The starting design is a 64-residue minibinder that lays two helices against its target, a RiboL-PSP-HEPN domain-containing protein from Rhodobacterales.

Target: MLPVLKQMMMVNVQQEATILAGFEVNYSKTDEHPSGADRLFKVMMRFEFSLKEIGYCQTARNQNAEVDWDRFANESLGVPFFDAIKAAGDVNVLLQTPPKRQIVDGQGYLNWEQVGAVSNIQELIGSLRRVRNNLFHGGKSGDPDKDRNDELVGNALSLIDAILQHDHDLRMMFEGNY

Starting design: MKEELLDRIAAALRAKEVPNSKEKMRDAIRFVRAGGRLVEETPERVILRRRAPDGRIETLVVEL

A model of the two together, with the target as the first chain:
């Protein structure tokens, strides 16, 4: 990369850091997010959109549309997919050491609760959703365990890839080649 | 096969840059999942038909 282009990229980052409602924000606190996190954000947005568009949607209590994850996991994936993904070995981190649950402890502090190994497709999908939630909802901002988080994001992307190879209709909507 | 039909619909929507292709593809996918079958396939349209659970005949026209 030419030095001039590198310099221009640095200037753009500084300008963005100063534009939020007159506040100067140190975005370096979030720039050390996991490798592949930006890709996971894009993939998850398209993935959830596609699930809802092909009919895996339901009405939430507040009348908002949301993904019907349980129905998708049971109808499209099920035990055969779960057995196959376990045998493939591509998502062992999600299976064996799934993402922790962020909780508020008895003293009002944020803390992390261990989650046991995944034993069914519903729990595997739960792990996928938790990777995204922990990352987007600020649970991982400034988290020093980058290797662990990189493994979780990598496993999430691998799981989504396997799902898209398995469900042709979902893949068609996801790819957008229409 | 159902997948081959949907692949042909997707390809036609893309090749002709059909307006509202997302909604058309969505509707085709949902209709085929509900038991829709091909009745007519021309360069201008695809017609799908299904028998609803109550016995009514439902038709989806995908204009290309």
């Amino acid at each position: 990369m030419l030095p001039v282009l590198k310099q221009m990229m640095m200037v753009n980052v500084q300008q963005e850091a100063t534009i939020l409602a007159g506040f100067e924000v140190n975005y370096s606190k979030t720039d050390e997010h996991p490798s592949g996190a930006d890709r996971l954000f894009k993939v998850m947005m398209r993935f959830e959109f596609s699930l809802k568009e092909i009919g895996y949607c339901q009405t939430a209590r507040n009348q908002n549309a949301e993904v019907d994850w349980d129905r998708f996991a049971n109808e499209s994936l099920g035990v055969p997919f779960f057995d196959a993904i376990k045998a493939a070995g591509d998502v062992n981190v999600l299976l064996q050491t799934p993402p922790k649950r962020q909780i508020v402890d008895g003293q009002g502090y944020l803390n992390w609760e261990q989650v046991g190994a995944v034993s069914n497709i519903q729990e595997l999908i739960g792990s996928l959703r938790r990777v995204r939630n922990n990352l987007f909802h600020g649970g991982k901002s400034g988290d020093p365990d980058k290797d662990r988080n990189d493994e979780l994001v990598g496993n999430a992307l691998s799981l989504i890839d396997a799902i898209l190879q398995h469900d042709h209709d979902l893949r068609m909507m996801f790819e957008g080649n229409y | 096969m159902k997948e081959e039909l949907l692949d042909r619909i997707a390809a036609a929507l893309r090749a002709k840059e059909v307006p509202n292709s997302k909604e058309k593809m969505r509707d085709a996918i949902r209709f085929v999942r509900a038991g829709g079958r091909l009745v007519e396939e021309t360069p201008e349209r695809v017609i799908l038909r299904r028998r609803a659970p109550d016995g009514r005949i439902e038709t989806l026209v995908v204009e290309l």

Binder helix 1 runs past the target's His168 and Met172 toward Asn177 and Tyr178. Helix 2 also touches Tyr178, covers the target's Phe49, Ile54 and Met173, and pairs arginines with its Glu53, Asp167 and Asp169. All structures and outcomes here are computed predictions, untested by experiment. Each mutant is built on and compared with the reference, the best design up to that point.

## Ala10 to Val, Arg26 to Tyr

Computed binding drops sharply, and the model cannot place this mutant reliably. Arg26, on helix 2, forms a salt bridge with the target's Glu53 that neutral tyrosine cannot replace. Valine also suits helix 1 less well than alanine, so either substitution could be responsible.

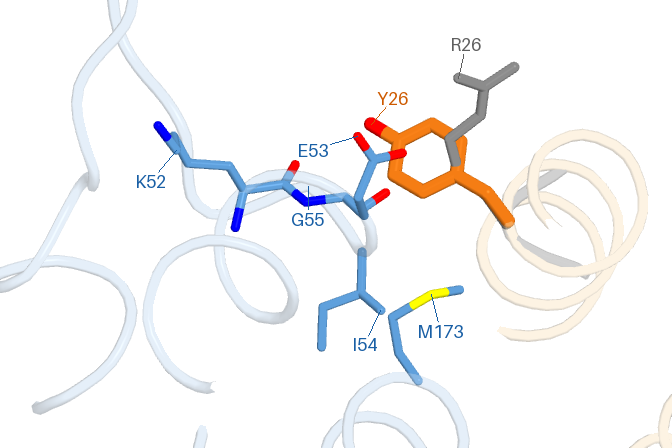
Arg26 to Tyr, overlaid on the earlier pose near target Glu53 and Met173, with the old side chain gray, the new one orange and target residues blue. Only one of the repeated predictions is pictured each time, with dashes for its possible hydrogen bonds; only those that persist from model to model count as bonds in the text.

## Lys22 to Ala, Ile29 to Arg

This helix 2 mutant is expected to be a much weaker binder, with no dependable pose. Alanine probably cannot reach the target's Phe49 and Tyr178 as Lys22 does, while arginine puts a charge where Ile29 rests against the target's hydrophobic Ile54.

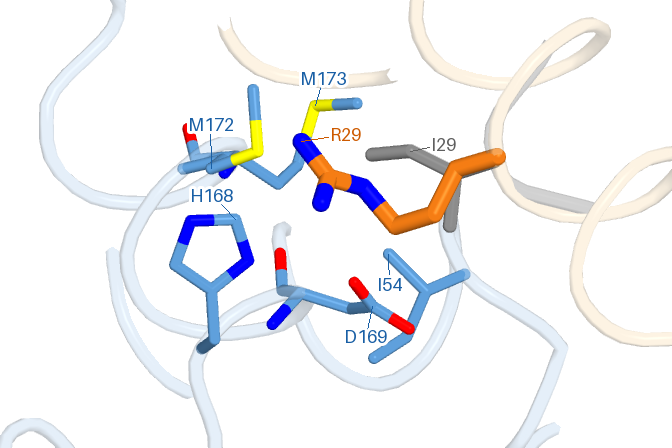
Ile29 to Arg, overlaid on the earlier pose near target Ile54, Asp169 and Met173.

## Ala10 to Tyr, Leu13 to Val

Together, these helix 1 substitutions are predicted to be neutral. Ala10 only grazes the target, whereas tyrosine lies against its Met172, Asn177 and Tyr178 and hydrogen-bonds to Glu175 and the Asn177 backbone. Valine keeps Leu13's contact with target Tyr178, but binder Met25 loses target Met173. The added contacts bring no net gain, so the reference stays.

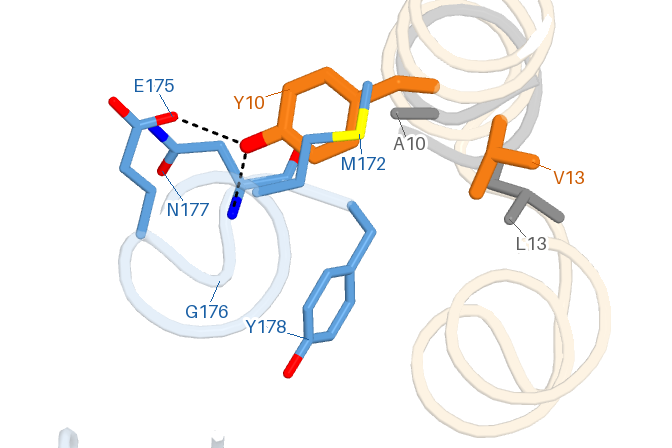
Ala10 to Tyr and Leu13 to Val beside target Met172, Glu175, Asn177 and Tyr178.

## Lys22 to His, Arg30 to Val

This helix 2 pair comes out ahead in the prediction and becomes the reference. Histidine keeps lysine's contacts with the target's Phe49 and Tyr178, adds Met173, and hydrogen-bonds to Glu53 and Tyr178. Its compact ring, able both to donate and to accept hydrogen bonds, seems well matched to this partly aromatic, partly polar site. Valine still touches target Ile54 but gives up Arg30's hydrogen bonds.

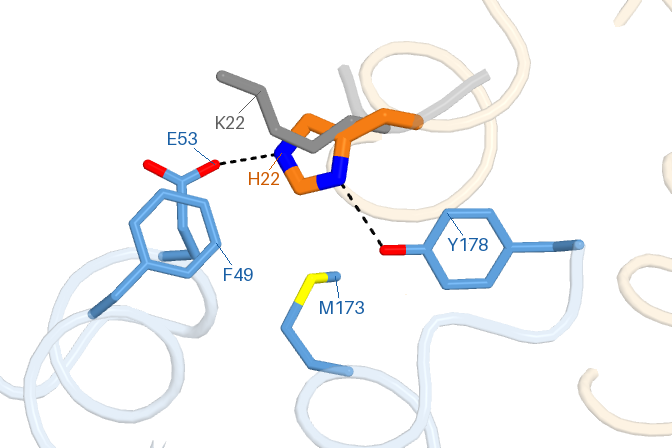
Lys22 to His among target Phe49, Glu53, Met173 and Tyr178.

## Val30 to Arg, Val62 to Ile

Computed binding goes up, and both substitutions carry forward. Back on helix 2, Arg30 recovers its hydrogen bonds to the backbone of target Lys52 and Glu53, which valine's side chain cannot make. Position 62, on strand 3, has no lasting target contact before or after. Arginine is thus the likelier cause, which also hints that His22 drove the previous gain.

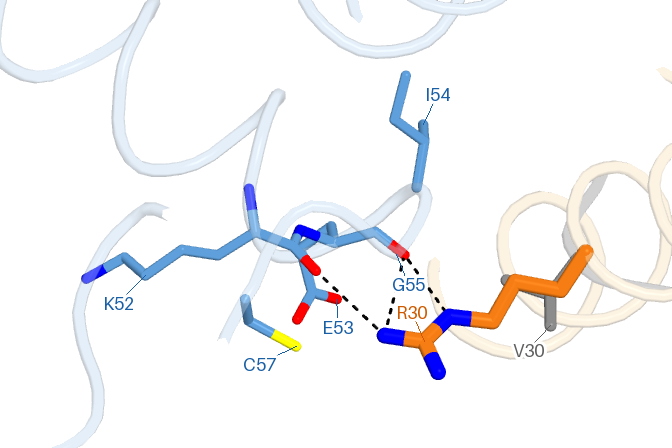
Val30 to Arg beside target Lys52, Glu53 and Ile54.

## Leu13 to Lys, Arg14 to Lys

The prediction puts this helix 1 mutant behind. Lys13 trades leucine's packing on the target's Tyr178 for a hydrogen bond to its backbone. Lys14 still hydrogen-bonds to target Asn177 but no longer packs against it, and binder Ser21 stops packing on Tyr178. Thinner coverage of that tyrosine may explain the decline.

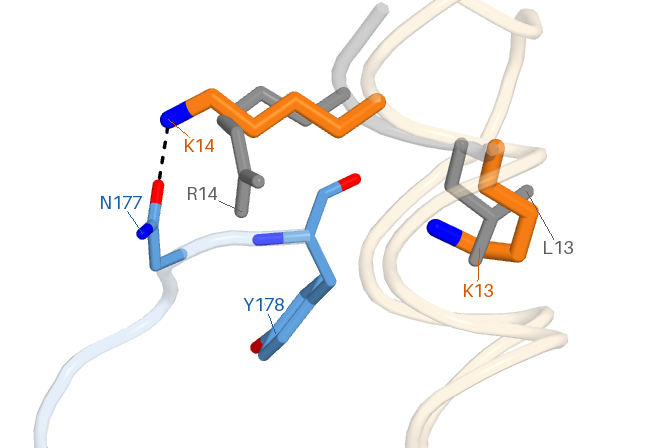
Leu13 to Lys and Arg14 to Lys beside target Asn177 and Tyr178.

## Ala10 to Leu, Arg26 to Val

The pair is predicted to be strongly deleterious and yields no trustworthy pose. Leucine adds bulk where helix 1 now touches target Met172, and valine removes helix 2's salt bridge to target Glu53. Since position 10 has accommodated tyrosine, suspicion leans toward the loss of Arg26.

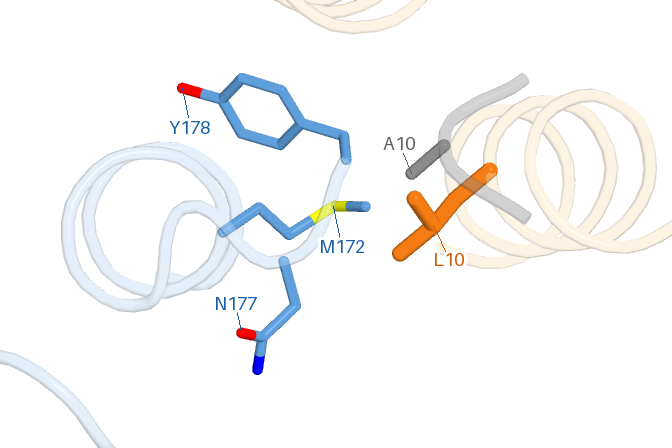
Ala10 to Leu near target Met172, Asn177 and Tyr178.

## Leu6 to Tyr, Arg26 to Met

Computed binding falls steeply, leaving the pose uncertain. Tyrosine may be too large where Leu6, on helix 1, meets target Met172. Methionine offers much of arginine's length but no charge for target Glu53. Arg26 again looks important, though it has never been changed alone.

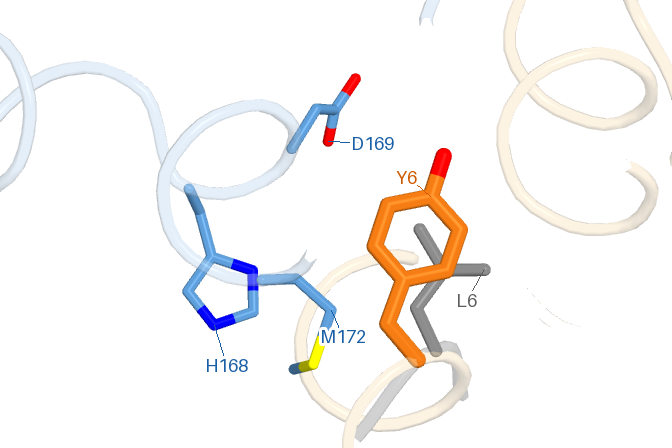
Leu6 to Tyr near target His168, Asp169 and Met172.

## His22 to Arg, Met25 to Phe

This helix 2 mutant finishes far behind in the prediction. Arginine retains the target's Phe49 and Tyr178 but loses histidine's hydrogen bonds and its Met173 contact. Phenylalanine touches the same target residues as Met25, yet binder Leu6, Ala10 and Ile29 all lose target Met172, perhaps because the rigid ring props the surfaces apart.

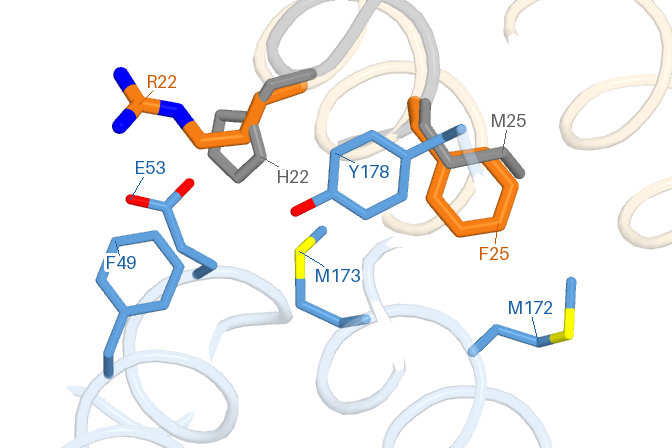
His22 to Arg and Met25 to Phe against target Phe49, Glu53, Met172, Met173 and Tyr178.

## Glu3 to Gln, Asp7 to Ser

A much weaker binder is expected from these helix 1 substitutions. Glutamine rests on the target's His168 as Glu3 does, but serine drops Asp7's hydrogen bond to that histidine and merely brushes Met172. Binder Arg14 also loses its bond to target Asn177, suggesting a looser hold along the helix.

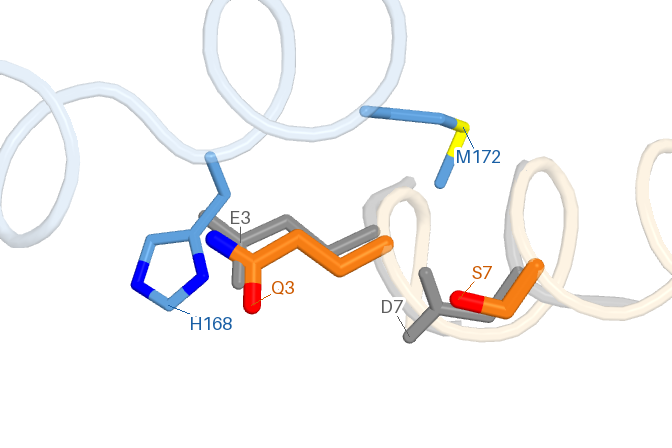
Glu3 to Gln and Asp7 to Ser beside target His168 and Met172.

## Leu6 to Phe, Ala10 to Met

Enlarging both helix 1 residues sends computed binding far down. Both keep target Met172, while Phe6 adds the target's Asp169 and Met10 adds its Asn177 and Tyr178. Binder Lys2 gains a salt bridge to Asp169, though Ile29 loses Met172. These mostly added contacts do not explain the drop.

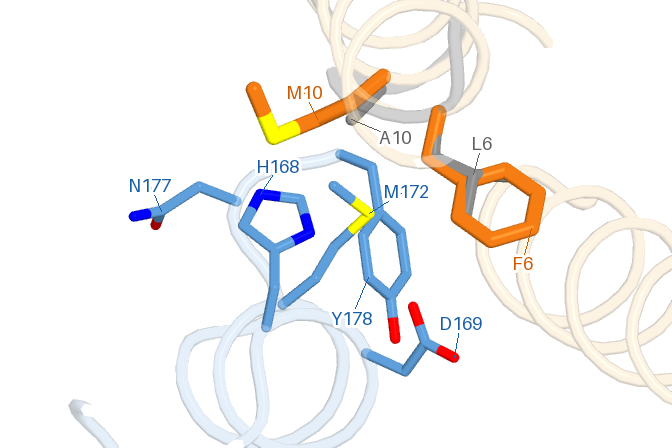
Leu6 to Phe and Ala10 to Met around target Asp169, Met172, Asn177 and Tyr178.

## Leu6 to Asn, Asp7 to His

This helix 1 pair is predicted to be deleterious. Asparagine hydrogen-bonds to target Asp169 but offers target Met172 a polar neighbor in place of leucine. His7 touches Met172 instead of target His168, where binder Glu3 takes over the hydrogen bond, possibly softening the loss.

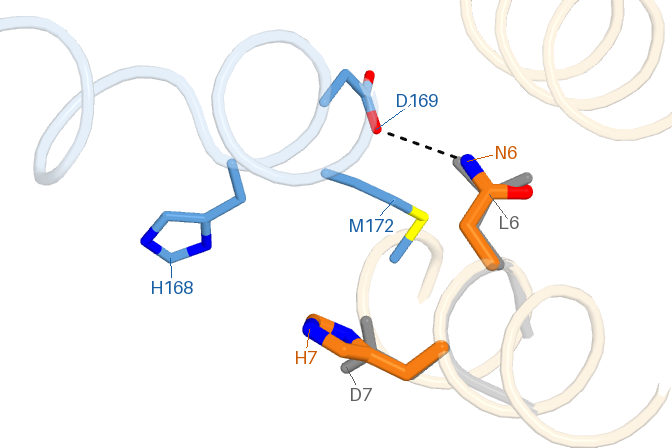
Leu6 to Asn and Asp7 to His near target His168, Asp169 and Met172.

## Lys2 to Arg, Asp7 to Glu

Computed binding rises with these helix 1 substitutions, making this mutant the reference. Unlike Lys2, arginine holds a salt bridge to target Asp169. Glutamate, one carbon longer than aspartate, keeps the hydrogen bond to target His168 and also reaches Met172. Binder Arg33 gains a salt bridge to target Asp167, while Ala10 and Ile29 lose Met172. Either substitution could be behind the gain.

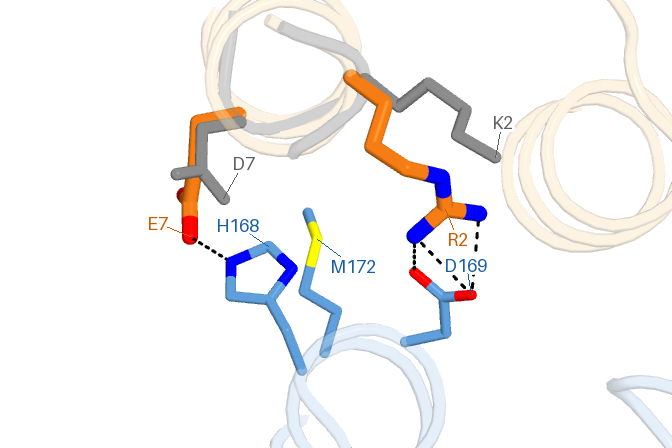
Lys2 to Arg and Asp7 to Glu beside target His168, Asp169 and Met172.

## Glu3 to Tyr, Glu7 to Ala

In the prediction, this helix 1 mutant trails badly. Tyrosine keeps Glu3's contact with target His168 and adds Met172, but alanine cannot hydrogen-bond to the histidine. As in the Ser7 mutant, binder Arg14 also loses its bond to target Asn177. Extra packing apparently cannot replace these polar links.

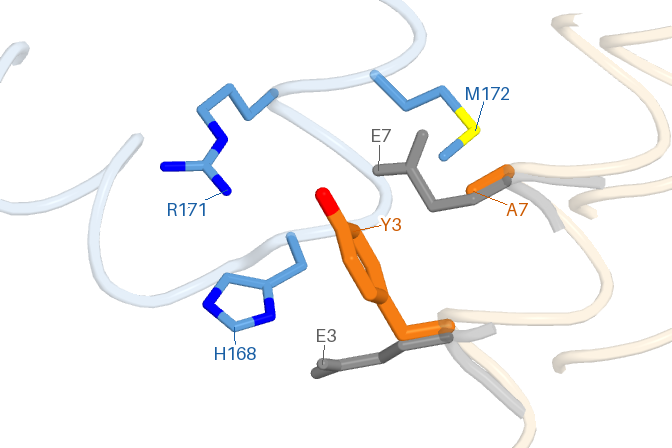
Glu3 to Tyr and Glu7 to Ala near target His168, Arg171 and Met172.

## Leu6 to Arg, His22 to Arg

The expected result is a far weaker binder. On helix 1, Arg6 still touches target Met172 and forms a salt bridge to target Asp169, but binder Arg2 loses its own. On helix 2, Arg22 again forfeits histidine's hydrogen bonds to target Glu53 and Tyr178.

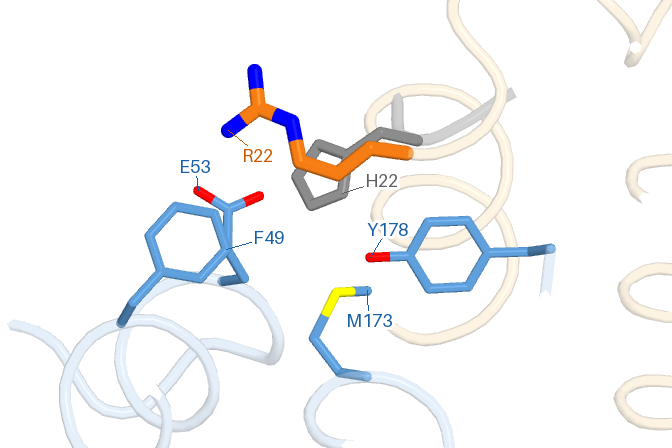
His22 to Arg among target Phe49, Glu53, Met173 and Tyr178.

## Glu3 to Pro, Leu6 to Gln

Computed binding goes down sharply for this helix 1 pair. Proline abandons Glu3's contact with target His168. Glutamine stays against target Met172 and hydrogen-bonds to Asp169, but binder Arg2 loses its salt bridge there, suggesting that the two may compete.

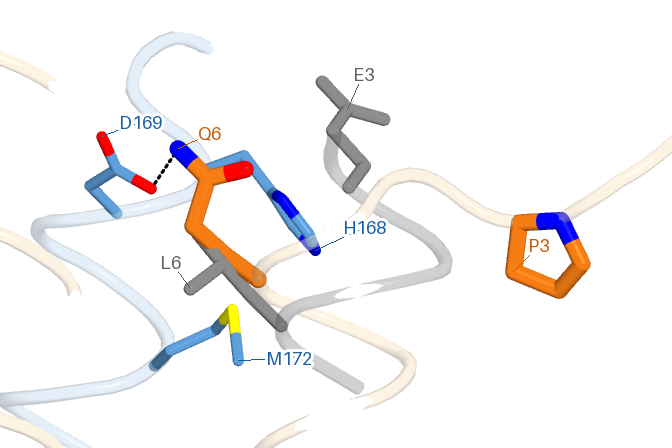
Glu3 to Pro and Leu6 to Gln near target His168, Asp169 and Met172.

## What the target favors

The best design carries Lys2 to Arg, Asp7 to Glu, Lys22 to His and Val62 to Ile. It is predicted to bind far more strongly than the start, with a confidently modelled interface.

Final design: MREELLERIAAALRAKEVPNSHEKMRDAIRFVRAGGRLVEETPERVILRRRAPDGRIETLVIEL

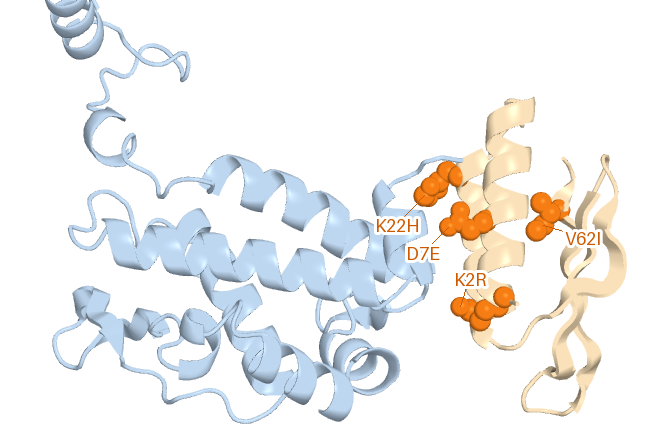
The final complex, with the target pale blue, the binder pale orange and side chains that differ from the start as orange spheres.

Because substitutions came in pairs, individual preferences remain inferences. The predictions favor hydrophobic side chains of moderate size at the center: binder Leu6, Leu13, Met25 and Ile29 over the target's Ile54, Met172, Met173 and Tyr178. Histidine suits binder position 22, where it both packs and hydrogen-bonds.

Around that center, they favor an acid at binder position 7 for target His168, and arginines at 2 and 33 for its aspartates, at 26 for Glu53, and at 14 and 30 for backbone hydrogen bonds.

Avoid removing Arg26, shrinking position 7, or putting arginine at 22. Every mutant that replaces Leu6, whether with an aromatic, polar or charged residue, also comes out behind, and extra bulk at position 10 shows no predicted benefit even when it adds contacts.